# Antibody changes against an HD-GYP domain-containing protein

Target, an HD-GYP domain-containing protein from Betaproteobacteria: MDGKGYPRGLTREQMSVPARMMGIADIFEALTARDRPYKKAKTLSESLFILGKMKNDNHIDPDVFDLFIREKIYLDYAKQFLEPEQLDEVDESKIPGYAP

Starting Fv, numbered sequentially along each chain: VH: QVQLQQSGAELMNPGASVKISCKSTGYNFILYDIEWVKQRPGHGLEWMGEIDPYLGEINHNEKFKGKAIFTADASSNTAYMELSSLTSEDSAVYYCARRRKKSPSPMDYWGQGTLVTVSA VL: DVLMTQTPLSLPVSLGDQASISCRSSQTSEYYSMSDYLEWYLQKPGQSPKLLIYKASNRYSGVPDRVSGSGSGTDFTLKISRVEAEDLGVYYCFQSLQLPLTFGGGTKLEIK

Predicted starting complex, target first:
């Protein structure tokens, strides 16, 4: 499969997420959502920073968190769901609780 | 079972302050904002503001800025609203409600309401 | 502020009647449709408000089919095809498009 996450037969369907990723995907979607016109949606780097803080605060599974970052799974979500202005540069070394 | 449980009724003197709690159970607290709504006797509903309970980010109705202070404690799944400098205009039922951060974001669950009465 | 104007303020009915409640917003958005942020709530006497309709026309879980929402632009309608005793109370429309978030003034559905 490609190196950017979980490929699927792409017919405009949303990319599937393995069951072990469902909790972290829900949190990531909540952070990046643009569904409130009066709120500024988080950028990719801001969302990953907050996700790392949540991992350190024991709100997410640390092994799933490490996989989500190391395998660049967040990029598959970013390409599908984030607006261009949210797609900023990510420095993984600055994500709290992540050791590359 | 999703539940928002508010603290009990308060009888207050003018000029005092009161802090209302809203404890959430049965759902992932950090995926939702907490909304605060005022209802004076014989009046309609009035949105006061909202708080992101993990990040602490707040949106106020400007009418209540300076009157109401919103806080939250993600570790106890509890949101708070503090009302200051109480007057008879503050006598009302105050509701908390949740709104999912991701659309659709209606207020699908509400607390039972907290009656605040400011004596004359 | 977005003013949400409900009519009528009071709607006396007999059980079994059809009821229709109007909600008009004073504005919308260039980039967003008000219908995506338009909700209806029912407050029965002595109770907290409860969600009926979101995104102008979607019934919330457990809301009976006789309750429906419609509308677009700035004009929205809630209809009850056959009023039952459990439908009595005050209906509020609500917009979540623009700060401050605002309710309509309410429509009291009551027995004649």

All structures and binding effects here are computed predictions, not measurements.

## Trial 1: VH L to R at position 31, Y to N at 54, N to P at 59; VL L to G at 101

Q: Would these changes disrupt predicted binding?

A: Yes, severely. Originally, VH L31 rests on target D26 and I27, VH Y54 on target I50, M54 and H59, and VH N59 and VL L101 on target Y38. The variant cannot be placed reliably, so the culprit is unclear.

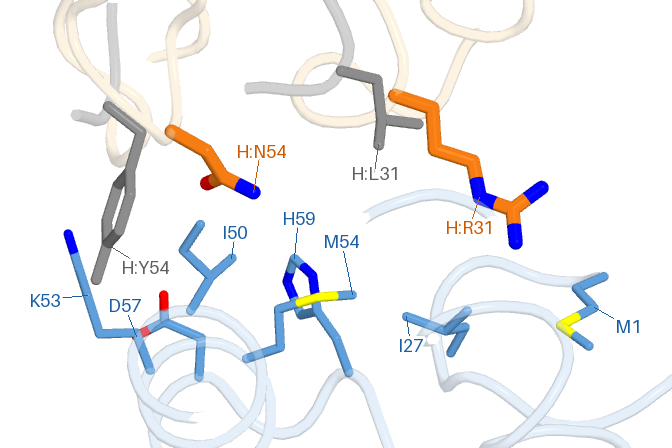
VH Y to N at 54 and L to R at 31 (old gray, new orange) near target I27, M54 and D57 (blue). Dashes in these pictures mark polar contacts in a single prediction; the description keeps to bonds found in a majority of the models.

## Trial 2: VH R to K at position 100, K to A at 102, P to L at 104; VL S to T at 96

Q: Should I prioritize this variant?

A: Yes, predicted binding rises, and it becomes the working design. In CDR-H3, VH L104 reaches target D35 and R36, where proline made no steady contact, while VH A102 gives up a salt bridge to target E29. Target R36 trades VH D33, E50, R99 and R100 for hydrogen bonds with VL T96 and the VH S105 backbone, plus a salt bridge with VL E39. This rearrangement may explain the gain.

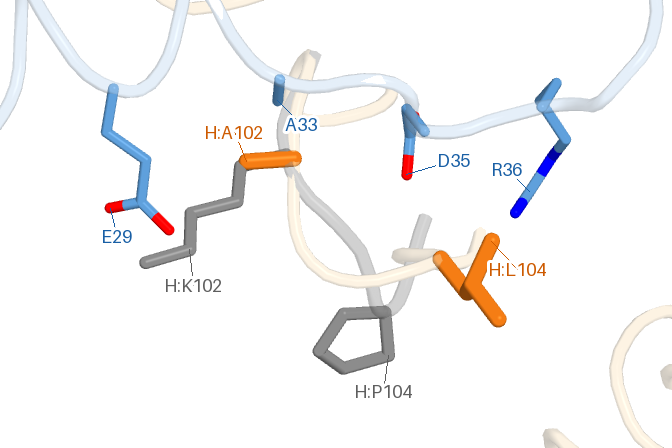
VH K to A at 102 and P to L at 104 near target E29, D35 and R36.

## Trial 3: VH Y to D at position 54; VL Y to F at 32, L to N at 97, L to P at 99

Q: Is this set likely to harm binding?

A: Yes, the predicted harm is large. No dependable pose emerges. VH Y54 hydrogen-bonds to target D57, which an aspartate might repel, and the three original VL residues cover target P37 and Y38.

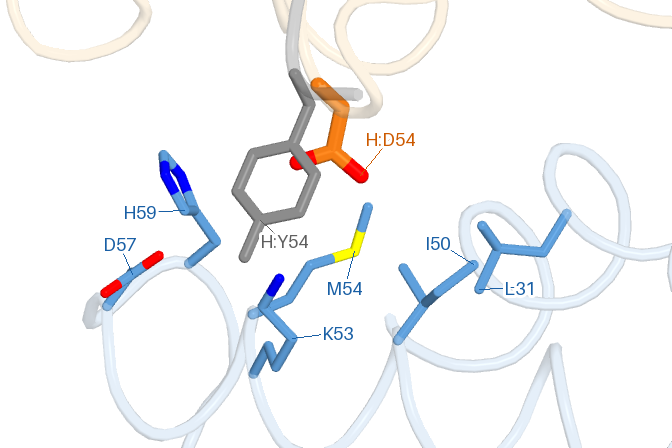
VH Y to D at 54, overlaid on the earlier pose, near target M54 and D57.

## Trial 4: VH I to V at position 30, D to R at 33, R to K at 99; VL L to N at 97

Q: How does this stack up against the working design?

A: Behind it in predicted binding. VH V30 and K99 keep their predecessors' contacts, but the charge reversal at VH 33 in CDR-H1 removes a salt bridge to target K39, a plausible cost. VL N97 only grazes target P37.

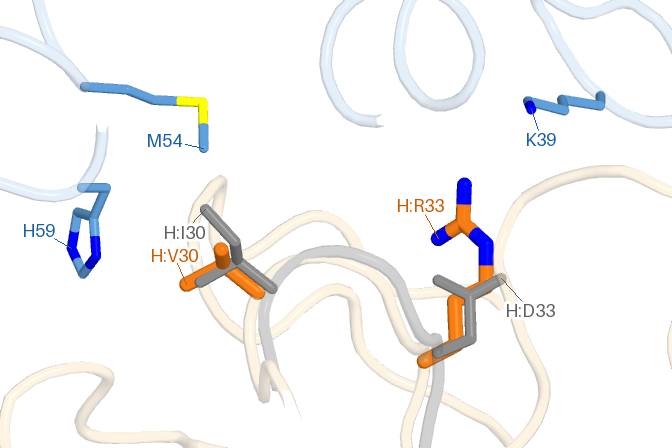
VH I to V at 30 and D to R at 33 near target K39, M54 and H59.

## Trial 5: VH L to Y at position 55, K to R at 100, S to P at 105; VL T to I at 96

Q: Before I order this, does it hurt binding?

A: Yes, predicted binding suffers badly. VH Y55 adds a hydrogen bond to the target I50 backbone, but VH P105 and VL I96 lose theirs to target R36. That arginine returns to VH D33 and E50, apparently undoing the earlier rearrangement.

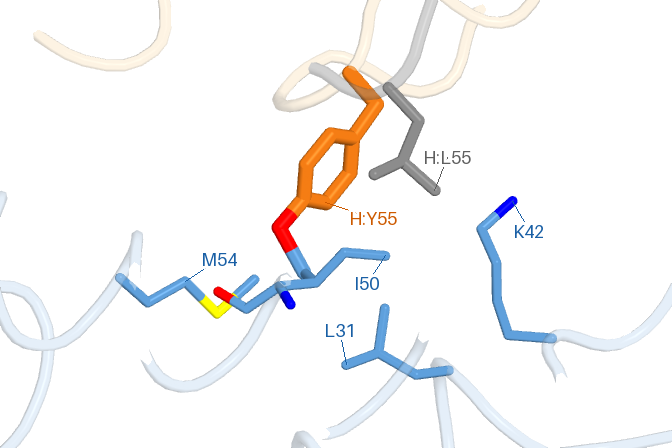
VH L to Y at 55 near target K42, I50 and M54.

## Trial 6: VH Y to F at position 54, L to I at 104; VL Y to R at 37, L to F at 99

Q: Would these changes disrupt predicted binding?

A: Yes, greatly. The variant's placement is uncertain. VH F54 lacks tyrosine's hydrogen-bonding hydroxyl, and VL R37 puts positive charge where a CDR-L1 ring lay against target R36 and P37. Either could matter.

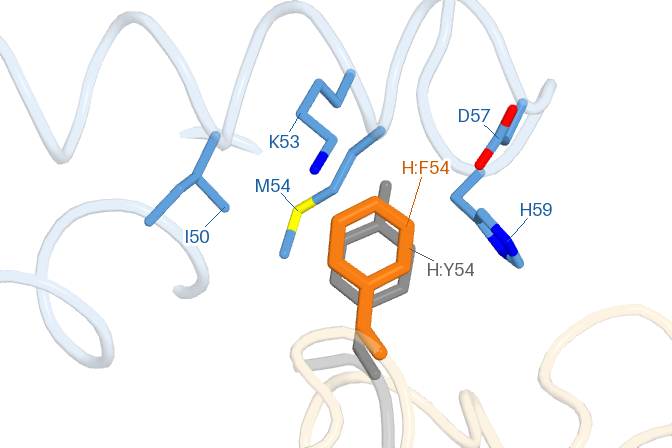
VH Y to F at 54 near target K53, M54 and D57.

## Trial 7: VH R to L at position 99, S to G at 103; VL Y to N at 31, L to I at 97

Q: Should I prioritize this variant?

A: Yes, predicted binding improves, making this the working design. VH L99 still lies against target R36 but without arginine's like charge, which probably helps. VH G103 keeps the backbone hydrogen bond to target D35, and VL Y37 gains one. VH E50 and N59 release target Y38, and VL I97 only brushes target P37.

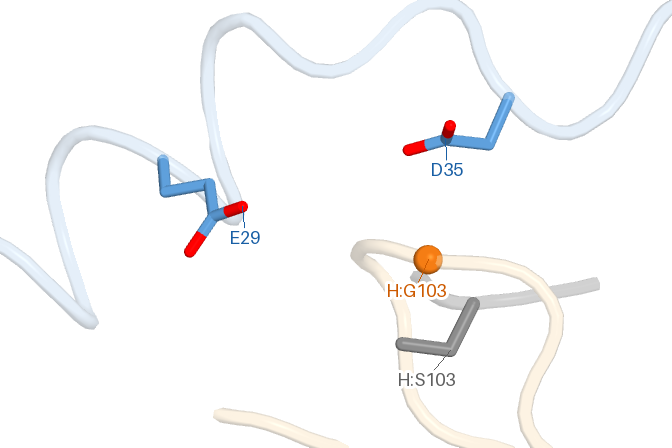
VH S to G at 103 near target E29 and D35.

## Trial 8: VH L to R at position 99, A to K at 102; VL N to Y at 31, M to F at 34

Q: Is this set likely to harm binding?

A: Yes, it is predicted to. VH K102 gains salt bridges to target D26 and E29, but VH R99 restores positive charge beside target R36, and VH L31 leaves target D26. These costs may outweigh the bridges. Neither VL position makes steady contact.

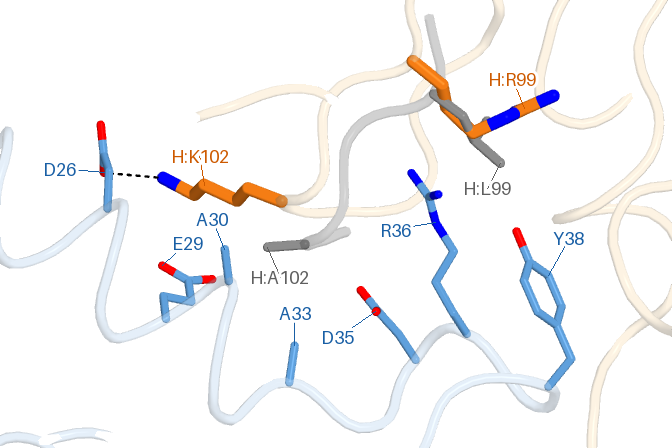
VH A to K at 102 and L to R at 99 near target D26, E29 and R36.

## Trial 9: VH I to V at position 30, L to R at 31; VL T to I at 96, L to I at 99

Q: How does this stack up against the working design?

A: Far behind in predicted binding. VH R31 gains a salt bridge to target D26, but the shorter VH V30 loses target I27. Without the VL T96 hydroxyl, target R36 again shifts to VH D33 and E50, suggesting that threonine helps position it.

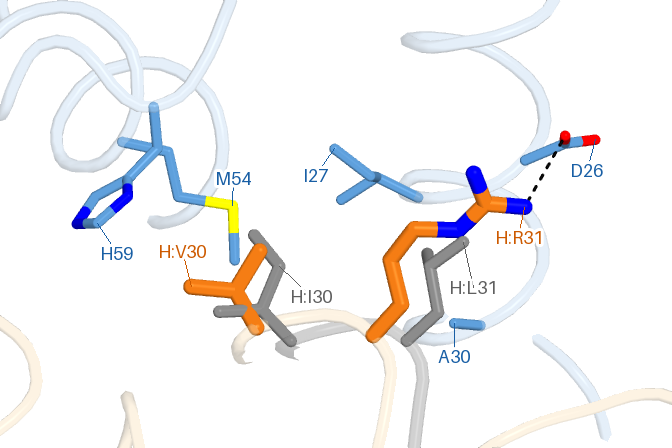
VH I to V at 30 and L to R at 31 near target D26, I27 and M54.

## Trial 10: VH I to P at position 30, L to Q at 99, G to D at 103; VL Y to F at 37

Q: Before I order this, does it hurt binding?

A: Yes, heavily, according to the prediction. VH D103 and VL F37 both lose hydrogen bonds to target D35. VH P30 loses target I27, VH Q99 only skims target R36, and VH Y54 drops its bonds to the target backbone. The damage appears widespread.

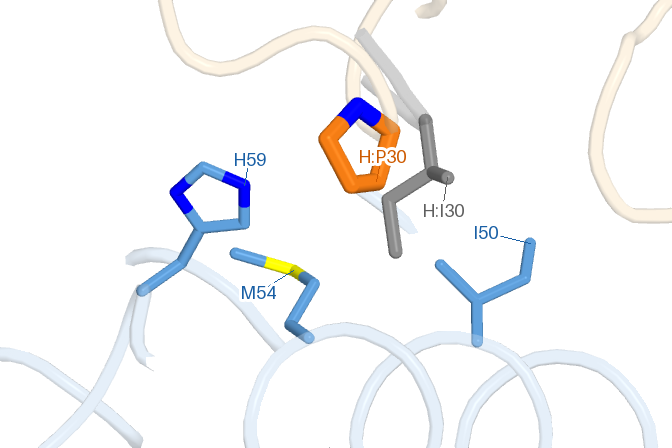
VH I to P at 30, with the old binder overlaid on the new pose, near target M54 and H59.

## Trial 11: VH I to M at position 34, P to T at 53, S to D at 105, M to L at 107

Q: Would these changes disrupt predicted binding?

A: No, they enhance it, and this becomes the working design. VH D105 keeps serine's backbone hydrogen bond to target R36, and the other three have no steady target contact. The contacts leave the gain unexplained, though an acid near that arginine could be favorable.

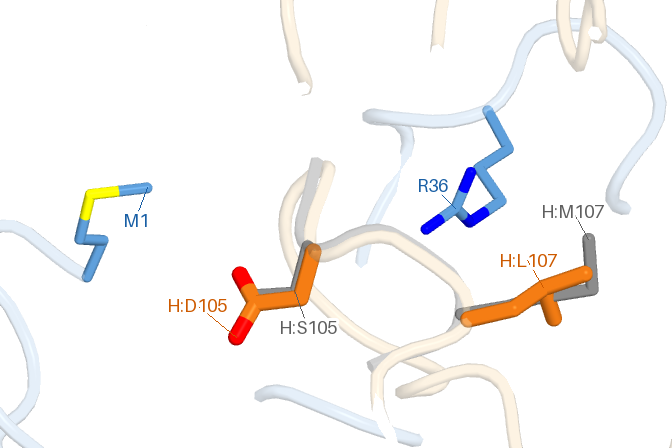
VH S to D at 105 and M to L at 107 near target R36.

## Trial 12: VH I to H at position 30; VL Y to F at 37, T to R at 96, L to V at 99

Q: Should I prioritize this variant?

A: No, predicted binding falls sharply. VL R96 in CDR-L3 replaces a hydrogen bond to target R36 with likely repulsion, and VL F37 loses its bond to target D35. VH H30 bonds to target H59 but leaves target I27.

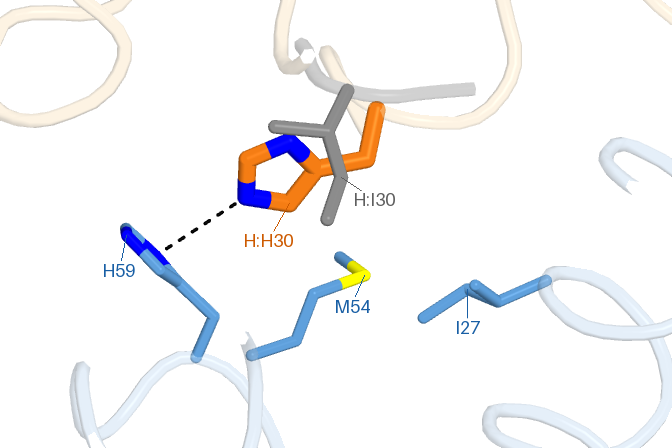
VH I to H at 30 near target I27, M54 and H59.

## Trial 13: VH L to F at position 31, Y to K at 54, E to D at 57, G to A at 103

Q: Is this set likely to harm binding?

A: Yes, serious harm is predicted. With no trustworthy pose, the cause is uncertain. The changes remove the VH Y54 ring from target M54 and shorten the CDR-H2 acid that pairs with target K42.

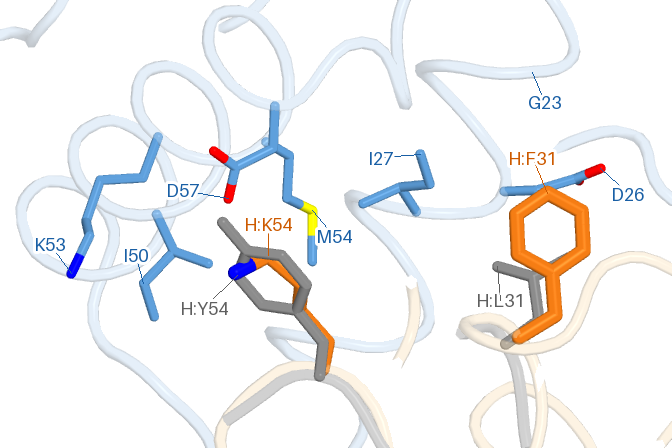
VH Y to K at 54 and L to F at 31, overlaid on the earlier pose, near target I27 and M54.

## Trial 14: VH L to N at position 31, E to F at 57, G to E at 103; VL I to Y at 97

Q: How does this stack up against the working design?

A: Far behind in predicted binding. VH N31 loosens from target D26 and I27, VH F57 forfeits the target K42 salt bridge, and VH E103 brings like charge near target E29. New VL Y97 packing on target P37 apparently cannot compensate.

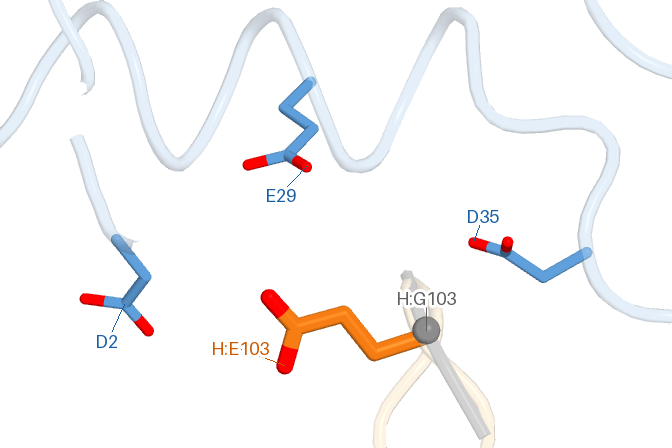
VH G to E at 103 near target E29 and D35.

## Trial 15: VH L to A at position 31, D to Y at 33, Y to E at 54; VL Y to K at 54

Q: Before I order this, does it hurt binding?

A: Yes, predicted binding drops steeply. VH A31 no longer reaches target I27, and VH Y33 touches target K39 without a salt bridge. VH E54 loses target I50 and probably repels target D57. VL 54, in the framework, makes no steady contact.

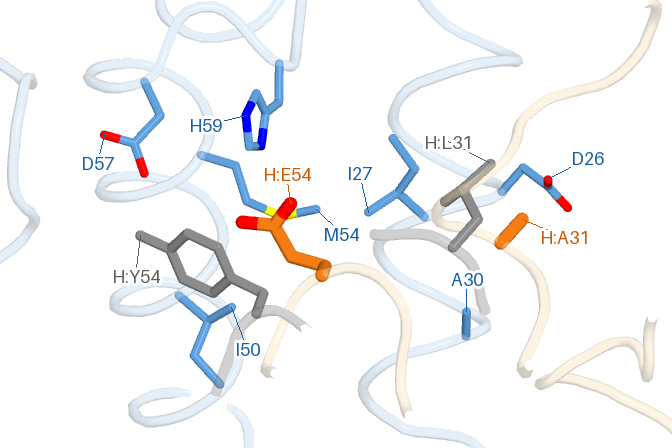
VH Y to E at 54 and L to A at 31 near target I27, M54 and D57.

## Trial 16: VH L to F at position 99; VL Y to W at 37, Y to A at 54, L to F at 101

Q: Would these changes disrupt predicted binding?

A: Yes, it weakens. The new rings touch target D35 through Y38, but VL W37 loses the hydrogen bond to target D35, and VH D105 and VL T96 lose theirs to target R36. Added bulk may displace these polar contacts.

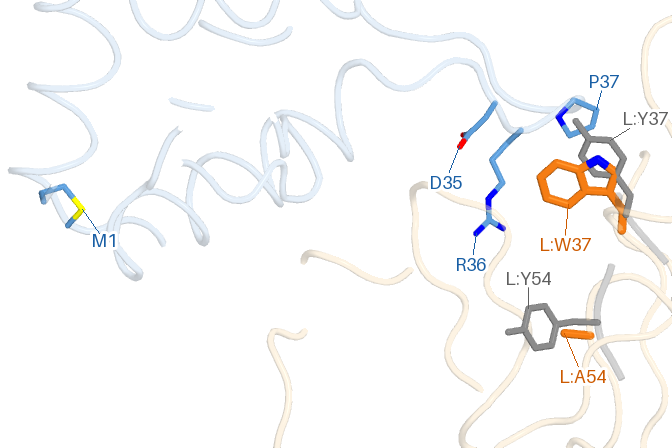
VL Y to W at 37 and Y to A at 54 near target D35, R36 and P37.

## Trial 17: VH Y to L at position 54, K to R at 100; VL Y to T at 37, L to R at 101

Q: Should I prioritize this variant?

A: No, predicted binding falls a long way. VH L54 still touches target M54 but loses all of tyrosine's hydrogen bonds. VL T37 leaves target D35 and P37, and VL R101 brings like charge near target R36. A new VH R100 salt bridge to target E29 seems insufficient.

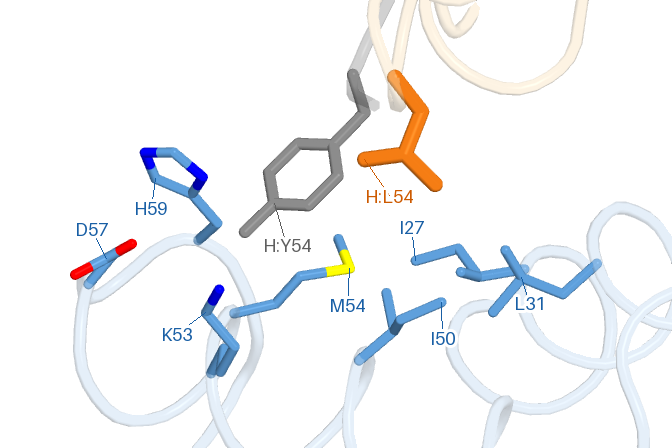
VH Y to L at 54 near target L31, M54 and D57.

## Trial 18: VH L to R at position 99, A to K at 102, D to S at 105; VL I to L at 97

Q: Is this set likely to harm binding?

A: Yes, predicted binding declines. As in trial 8, VH K102 bridges to target D26 and E29 while VH R99 sits near target R36, likely repelling it. VH G103 also loses its bond to target D35. The two positive residues are never tested separately.

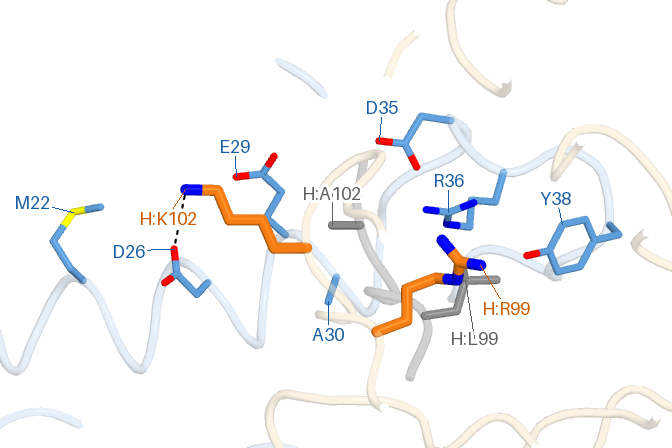
VH A to K at 102 and L to R at 99 near target D26, E29 and R36.

## What this target wants from a binder

The best design comes from trial 11 and also carries the changes from trials 2 and 7. Its modelled interface is confident, and its predicted binding is far better than the starting design's.

Final Fv: VH: QVQLQQSGAELMNPGASVKISCKSTGYNFILYDMEWVKQRPGHGLEWMGEIDTYLGEINHNEKFKGKAIFTADASSNTAYMELSSLTSEDSAVYYCARLKKAGLDPLDYWGQGTLVTVSA VL: DVLMTQTPLSLPVSLGDQASISCRSSQTSENYSMSDYLEWYLQKPGQSPKLLIYKASNRYSGVPDRVSGSGSGTDFTLKISRVEAEDLGVYYCFQTIQLPLTFGGGTKLEIK

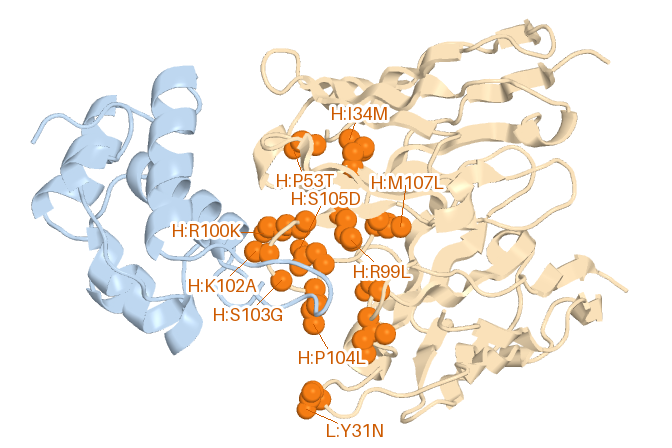
The final complex, target pale blue and binder pale orange, with changed side chains as orange spheres.

Because changes always come in groups, preferences at single positions are inferences.

On the target's helices, the predictions favor aliphatic VH I30 and L31 over target I27, and tyrosine at VH 54. Its ring covers target I50, M54 and H59, and it hydrogen-bonds to target D57 and the backbone of K53 and M54. Every variant replacing VH L31 or Y54 fares far worse.

Around target D35 and R36, they favor uncharged leucine at VH 99, small residues at VH 102 and 103, leucine at VH 104, and the hydroxyls of VL Y37 and T96. VH G103 and D105 add backbone hydrogen bonds. VL Y32, L99 and L101 supply nonpolar cover for target P37 and Y38, while acidic VH D33 and E57 pair with target K39 and K42.

The predictions argue against positive charge beside target R36, acids at VH 54 or 103, and trading established packing or hydrogen bonds for extra salt bridges or bulkier rings.